Designing a minibinder against a bacterial metal-dependent transcriptional regulator

The target was a metal-dependent transcriptional regulator from bacteria, possibly a single domain of the full protein.

Target sequence: MTQKLSDVLEMYLKTVLMLEREFNPVRISHIAKARGVSAASVTEATQTLREKGLILHRSHGGVRLSAKGRRMALAVEARHAVLHGFLTEILGVEDRVAGRDACEIEHVASTETMDRLTVLLEYLKQSEDCMAGFLKKFRTFSALRAEKE

The site was a mostly helical surface. It ran from a basic patch (Arg64, Arg70, Arg71), across the small nonpolar side chains of Ala75, Ala78 and Val82, to a neighbouring helix bearing Thr118, Leu121 and Glu122. The starting binder, 94 residues long, met it chiefly through its fourth helix and the preceding loop.

Starting binder: SKAEIAALKAELKALRDEARSLARQLKLPKHLRHMGKDTDRVARALLGLPPSPDIDDPDAANDTFDFDNDDDEIEALREMIWVTRVLILLQKNQ

Computed backbone of the complex, before any changes:
């Protein structure tokens, strides 16, 4: 089916999406600074993304996302948001840890897992009572488990 | 198939209408707006909503989607549907 884009290339797409707010066009030097890597590494990555139709080169240097590239970058952002929300709101993971873990998991989680997680959040957020009822029972169980240690 | 594409387009339209209705009534809580600002602008463009009054972005709505075949279009529509579901979730924050 659709080829999975590597973790590194997905991060480049997200980086270009973020930089487009500040720069028109986004230049190789902007990407290199944002990712903390060499210009050569950025040039290689952007050329691969261009070959995949995910970015477009501008006439005086620089890049922009294609429509397909923008769609994929937004999908990666959506995966991050679902994971971060689950980790913080449901599991109670501290925000810094949740952000780090979301960044790692977002690139490897299957579409099936992400869909099922999305359905769980949709269920819990259908009403304030549903979420509060779940969290009360979950946190009571967690407290009882901590006492047994 | 063309029937599957039509059904997915209808589903996407319904979800976008729901997201648009929620966006008119609700905004992200203040403590989450910082992390979602660029995402909000792109999400508004995908939903067909006007840009935020605080952001001047002239080109967000101009991208066109041409697909080589029905399977690519189906995949893109399913992805856009899923992204729109996530945007609805973010608007129901709390």
């Amino acid at each position: 089916m659709t080829q999975k884009l590597s973790d590194v290339l997905e991060m480049y797409l997200k980086t270009v999406l973020m930089l487009e707010r500040e720069f028109n066009p986004v230049r190789i030097s902007h990407i290199a600074k944002a990712r903390g890597v060499s210009a050569a590494s950025v040039t290689e990555a952007t050329q691969t993304l261009r070959e995949k139709g995910l970015i477009l080169h501008r006439s005086h240097g620089g890049v922009r996302l294609s429509a397909k590239g923008r769609r994929m970058a937004l999908a990666v952002e959506a995966r991050h948001a679902v994971l971060h929300g689950f980790l913080t709101e449901i599991l109670g993971v501290e925000d810094r840890v949740a952000g780090r873990d979301a960044c790692e998991i977002e690139h490897v989680a299957s579409t099936e897992t992400m869909d099922r997680l999305t359905v769980l959040l949709e269920y819990l957020k259908q009403s304030e009572d549903c979420m509060a009822g779940f969290l009360k029972k979950f946190r009571t169980f967690s407290a009882l488990r901590a006492e047994k240690e | 198939s063309k029937a599957e594409i039509a059904a997915l387009k209808a589903e996407l339209k319904a979800l976008r209408d729901e997201a648009r209705s929620l966006a008119r009534q609700l905004k992200l809580p203040k403590h989450l707006r910082h992390m979602g600002k660029d995402t909000d602008r792109v999400a508004r463009a995908l939903l067909g909503l006007p840009p935020s009054p605080d952001i001047d972005d002239p080109d967000a709505a101009n991208d066109t989607f041409d697909f080589d075949n029905d399977d690519d279009e189906i995949e893109a529509l399913r992805e856009m549907i899923w992204v729109t579901r996530v945007l609805i979730l973010l608007q129901k924050n709390q």

All structures and outcomes here were computed, and none was measured in an assay. Each mutant was compared with the parent sequence, meaning the best design up to that point.

1. Changing tryptophan 82 to tyrosine, in the binder's fourth helix, gave a mutant predicted to bind better. The indole had touched the target's Ala78, Arg79, Met114 and Thr118, hydrogen bonding to the threonine. Tyrosine gave up Arg79 and Met114 but kept the rest, suggesting that a smaller ring with a polar tip fitted more comfortably. This mutant became the parent sequence.

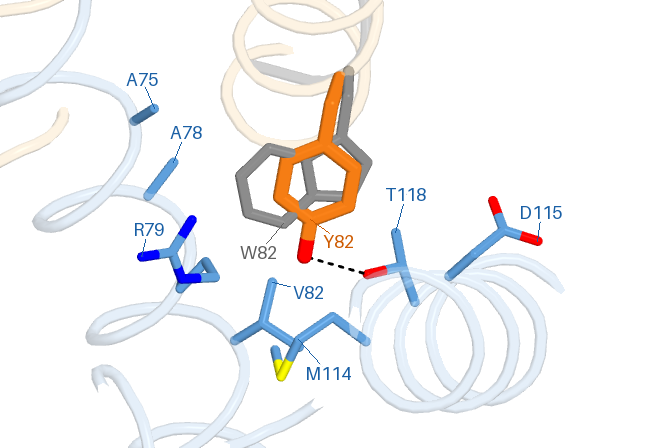
Tryptophan 82 to tyrosine near the target's Ala78, Arg79, Met114 and Thr118, with the old side chain gray, the new one orange and target residues blue. Only one of the repeated predictions is pictured each time, with dashes for its possible hydrogen bonds; the text counts only contacts that most of the models share.

2. Arginine 16 to serine, together with leucine 89 to phenylalanine, was predicted to bind far worse. Arg16, in the first helix, had made no lasting contact with the target, whereas Leu89, in the fourth, had rested against the target's Leu121, Glu122 and Lys125. The mutant could not be placed reliably, and the pairing left the cause open.

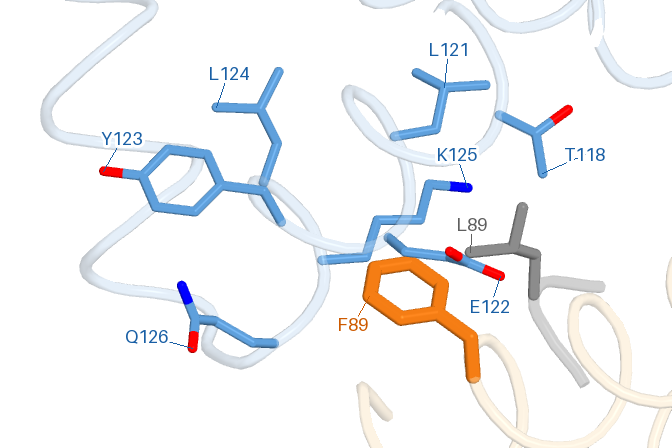
Leucine 89 to phenylalanine, overlaid on the parent's pose near the target's Leu121, Glu122 and Lys125.

3. Leucine 89 to phenylalanine alone greatly underperformed in silico. Again no dependable complex emerged, so this substitution was sufficient to do the damage. The larger, flatter ring may have been hard to accommodate beside the target's Leu121 in this parent's binding arrangement.

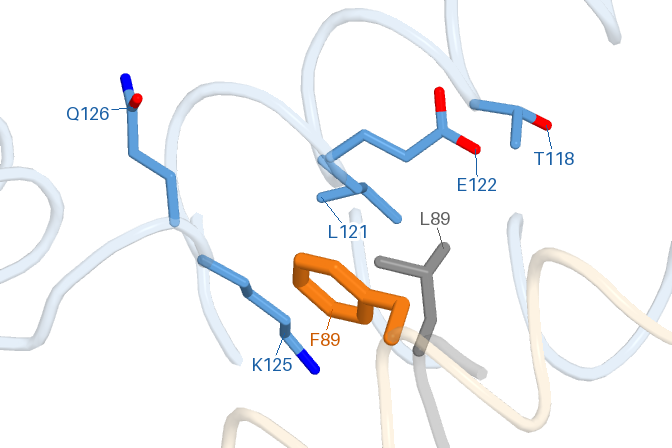
Leucine 89 to phenylalanine, laid onto the parent's pose beside the target's Thr118, Leu121, Glu122 and Lys125.

4. With arginine 24 to lysine accompanying leucine 89 to phenylalanine, the mutant was expected to be a much weaker binder. The first-helix substitution preserved a positive charge at a position without steady target contacts. The binding mode remained uncertain, as it had with Phe89 alone.

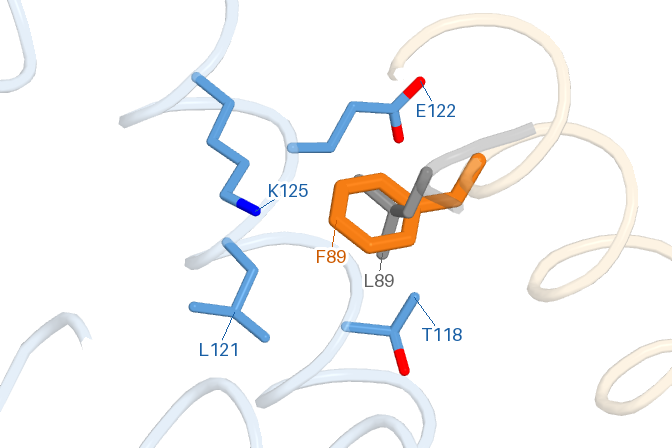
Leucine 89 to phenylalanine with the target's Thr118, Leu121, Glu122 and Lys125.

5. Alanine 76 to glutamine made the design far less likely to bind, by the model. This fourth-helix alanine had sat against the target's Arg71, and the mutant had no convincing placement. A methyl group permits a close approach that a longer polar side chain probably obstructed.

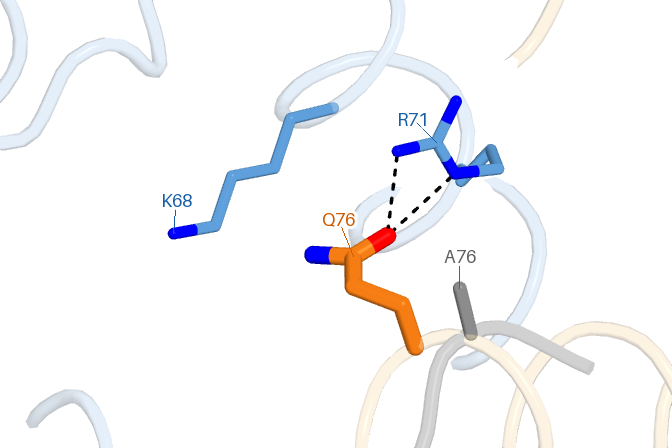
Alanine 76 to glutamine near the target's Lys68 and Arg71.

6. Tyrosine 82 to phenylalanine was predicted to bind worse. The ring stayed against the target's Ala78 and picked up Arg79, but lost both its contact and its hydrogen bond with Thr118. Since only a hydroxyl was removed, that bond seemed useful in this parent.

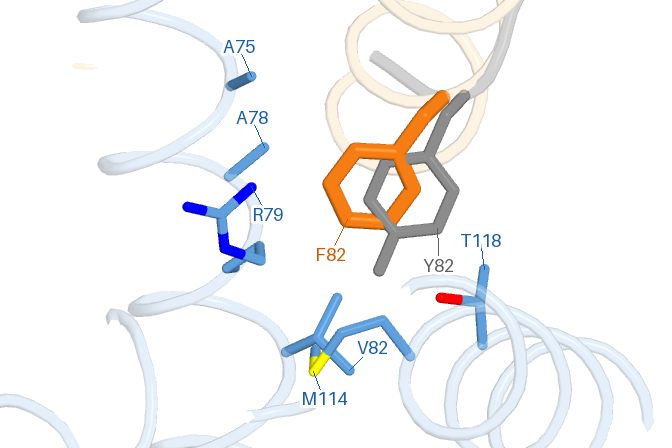
Tyrosine 82 to phenylalanine among the target's Ala78, Arg79 and Thr118.

7. Isoleucine 55 to aspartate, combined with leucine 89 to phenylalanine, outperformed the parent sequence in silico by a wide margin. Loop position 55 had no steady target contact before or after, and Phe89 met the same target residues as leucine had: Leu121, Glu122 and Lys125. The binder shifted, however. In its second helix, His34 gained the target's Arg21, and Met35 gained Glu77 and Ala78. Binder Arg44 left an unfavourable position near the target's Arg70, while binder Leu49 and Pro50 lost the target's Leu17 and Arg21, respectively.

Because Phe89 alone had fared badly, Asp55 made the difference in that background, perhaps by altering the loop or complementing the basic target surface from a distance. Asp55 was not tested alone, so whether Phe89 added anything was unknown. Both were carried into the new parent sequence.

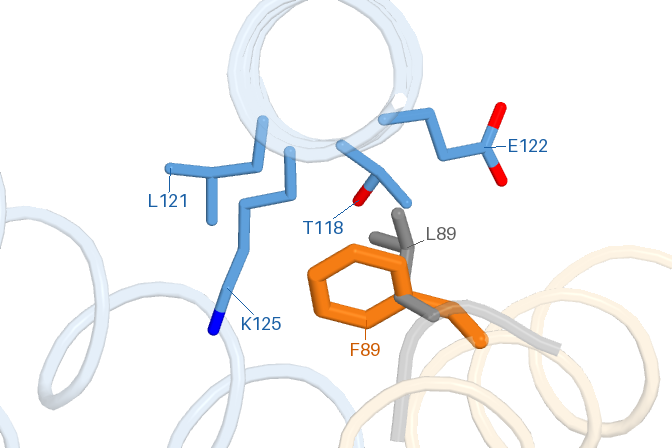
Leucine 89 to phenylalanine against the target's Thr118, Leu121, Glu122 and Lys125.

8. Arginine 16 to alanine plus tyrosine 82 to phenylalanine was predicted to bind about as well as the parent sequence, which was retained. Position 16 remained without steady target contacts. Tyr82 had by now lain against the target's Met114, Asp115 and Thr118. Phenylalanine lost Thr118 and the hydrogen bond but added Ala78, Arg79 and Thr111. Broader packing may have compensated, although a contribution from Ala16 could not be excluded.

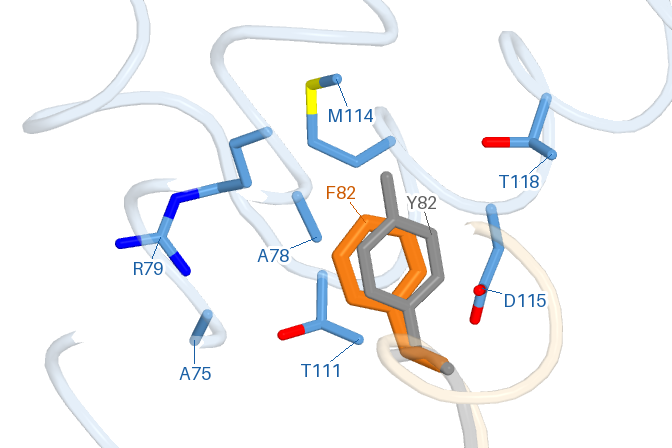
Tyrosine 82 to phenylalanine with the target's Ala78, Arg79, Thr111, Met114, Asp115 and Thr118.

9. Valine 42 to glutamate, in the second helix, was expected to give a far weaker binder. Valine had nestled among the target's Arg70, Arg71 and Leu74, and the mutant yielded no trustworthy complex. Nearby arginines might seem to invite an acid, but this position probably needed nonpolar contact with the leucine and the arginines' aliphatic stems.

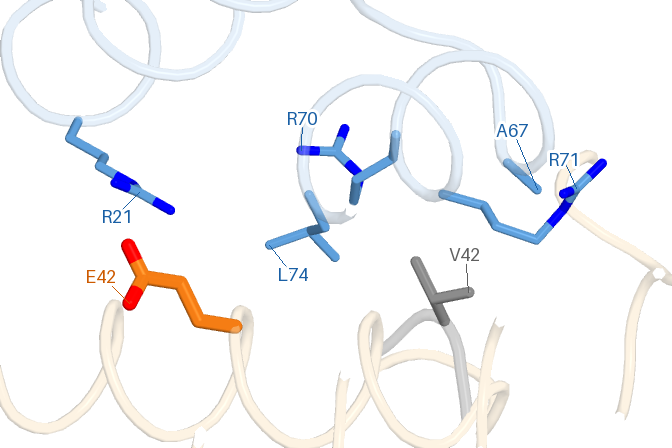
Valine 42 to glutamate, overlaid on the parent's pose near the target's Arg70, Arg71 and Leu74.

10. The histidine 34 to tyrosine mutant underperformed badly in silico. Histidine had leaned on the target's Arg21, but tyrosine found no steady partner and the binder moved. Binder Arg44 gained a salt bridge with the target's Glu20, while binder Met35 lost Glu77 and Ala78, and binder Asp38 lost Leu17. The larger ring apparently did not suit the second helix's earlier seating.

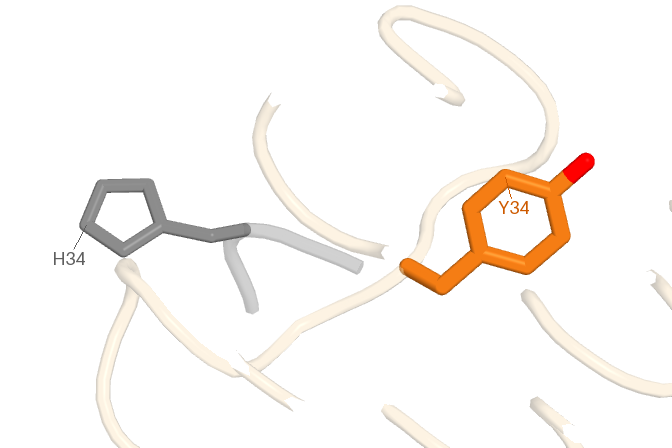
Histidine 34 to tyrosine, with the old binder laid onto the new pose and no target residue near enough to draw.

11. By the model, glutamate 79 to arginine was much less likely to bind. This fourth-helix glutamate had formed a salt bridge with the target's Arg71 and touched Ala75. The mutant's position could not be established, plausibly because charge reversal had replaced attraction with repulsion.

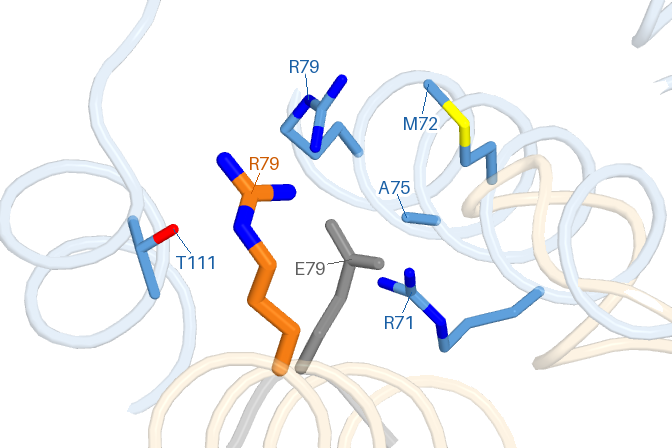
Glutamate 79 to arginine, laid onto the parent's pose near the target's Arg71, Ala75 and Arg79.

12. Alanine 76 to aspartate with valine 86 to leucine was predicted to bind far worse. In the fourth helix, Ala76 had adjoined the target's Arg71, and Val86 its Ala78 and Val82. No reliable binding mode remained. Both substitutions added bulk at close contacts, and either could have been responsible, though the result agreed with that for glutamine at 76.

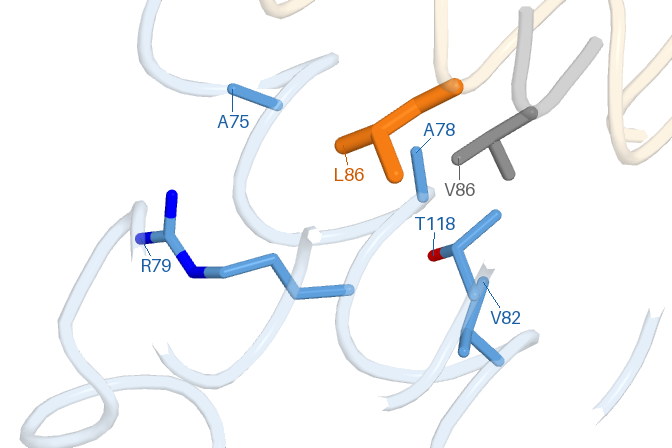
Valine 86 to leucine near the target's Ala78 and Val82.

13. Phenylalanine 89 to serine gave what was expected to be a much weaker binder. The ring had covered the target's Leu121, Glu122 and Lys125, and without it the complex was poorly defined. Serine was probably too small and polar for a patch that leucine and phenylalanine had each occupied in a suitable background.

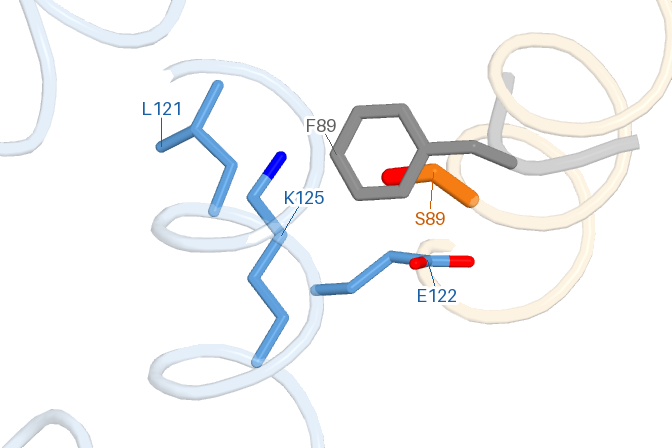
Phenylalanine 89 to serine beside the target's Leu121, Glu122 and Lys125.

14. Glutamate 75 to threonine and glutamate 79 to serine together fell far behind the parent sequence in silico. Binder Glu75 had hydrogen bonded to the target's Thr2, and Glu79 had paired with its Arg71. The mutant was not docked with any certainty. Shorter, neutral side chains presumably could not sustain those links, but their individual effects were not separable.

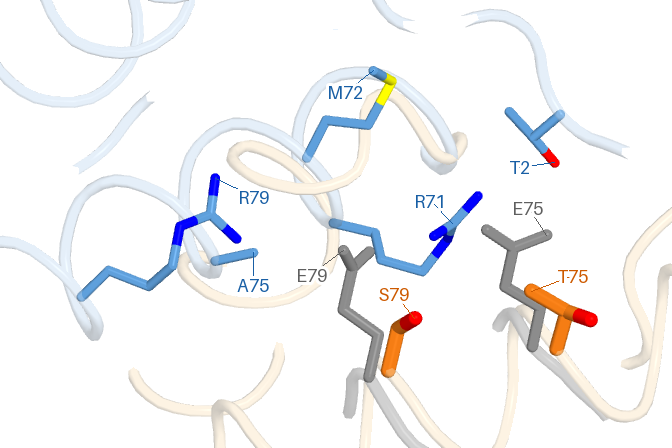
Glutamate 75 to threonine and glutamate 79 to serine, overlaid on the parent's pose near the target's Thr2, Arg71 and Ala75.

15. Methionine 35 to serine was predicted to bind much worse. Methionine had reached the target's Glu77 and Ala78, whereas serine held no steady contact. The binder shifted, its His34 and Asp38 both losing the target's Arg21. New contacts, including binder Arg44 with target Glu20, did not compensate. As with the substitution at 34, this suggested that this part of the second helix helped hold the binder in place.

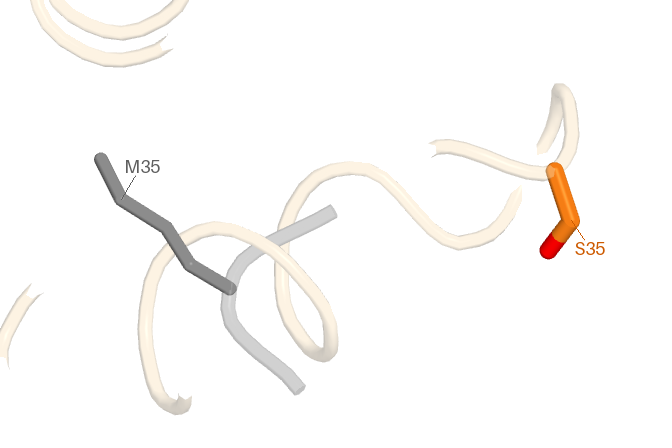
Methionine 35 to serine, with the old binder laid onto the new pose and no target residue within drawing range.

The best design overall was mutant 7, carrying isoleucine 55 to aspartate, tryptophan 82 to tyrosine and leucine 89 to phenylalanine. It had a confidently modelled interface and was predicted to bind far better than the start.

Final binder: SKAEIAALKAELKALRDEARSLARQLKLPKHLRHMGKDTDRVARALLGLPPSPDDDDPDAANDTFDFDNDDDEIEALREMIYVTRVLIFLQKNQ

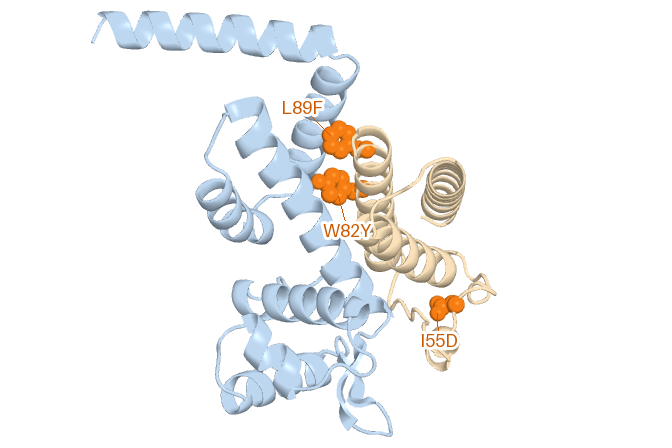
The final complex, with the target pale blue, the binder pale orange and side chains that differ from the start as orange spheres.

For this target, the predictions favoured a binder that engaged through both its second and fourth helices. On the second, they favoured His34 against the target's Arg21, a long nonpolar Met35 reaching Glu77 and Ala78, and a compact hydrophobic Val42 beside Leu74. On the fourth, they favoured a small Ala76 and an acidic Glu79 at the target's Arg71, an aromatic ring at 82, preferably tyrosine bonding to Thr118, and a substantial hydrophobe at 89 against Leu121. Phenylalanine served there only alongside Asp55. Binder Glu75 and Val86 also looked worth keeping, though each was changed only in a pair. The changes to avoid were added bulk at binder positions 34 and 76, serine at 35 or 89, a negative charge at 42 and a positive one at 79.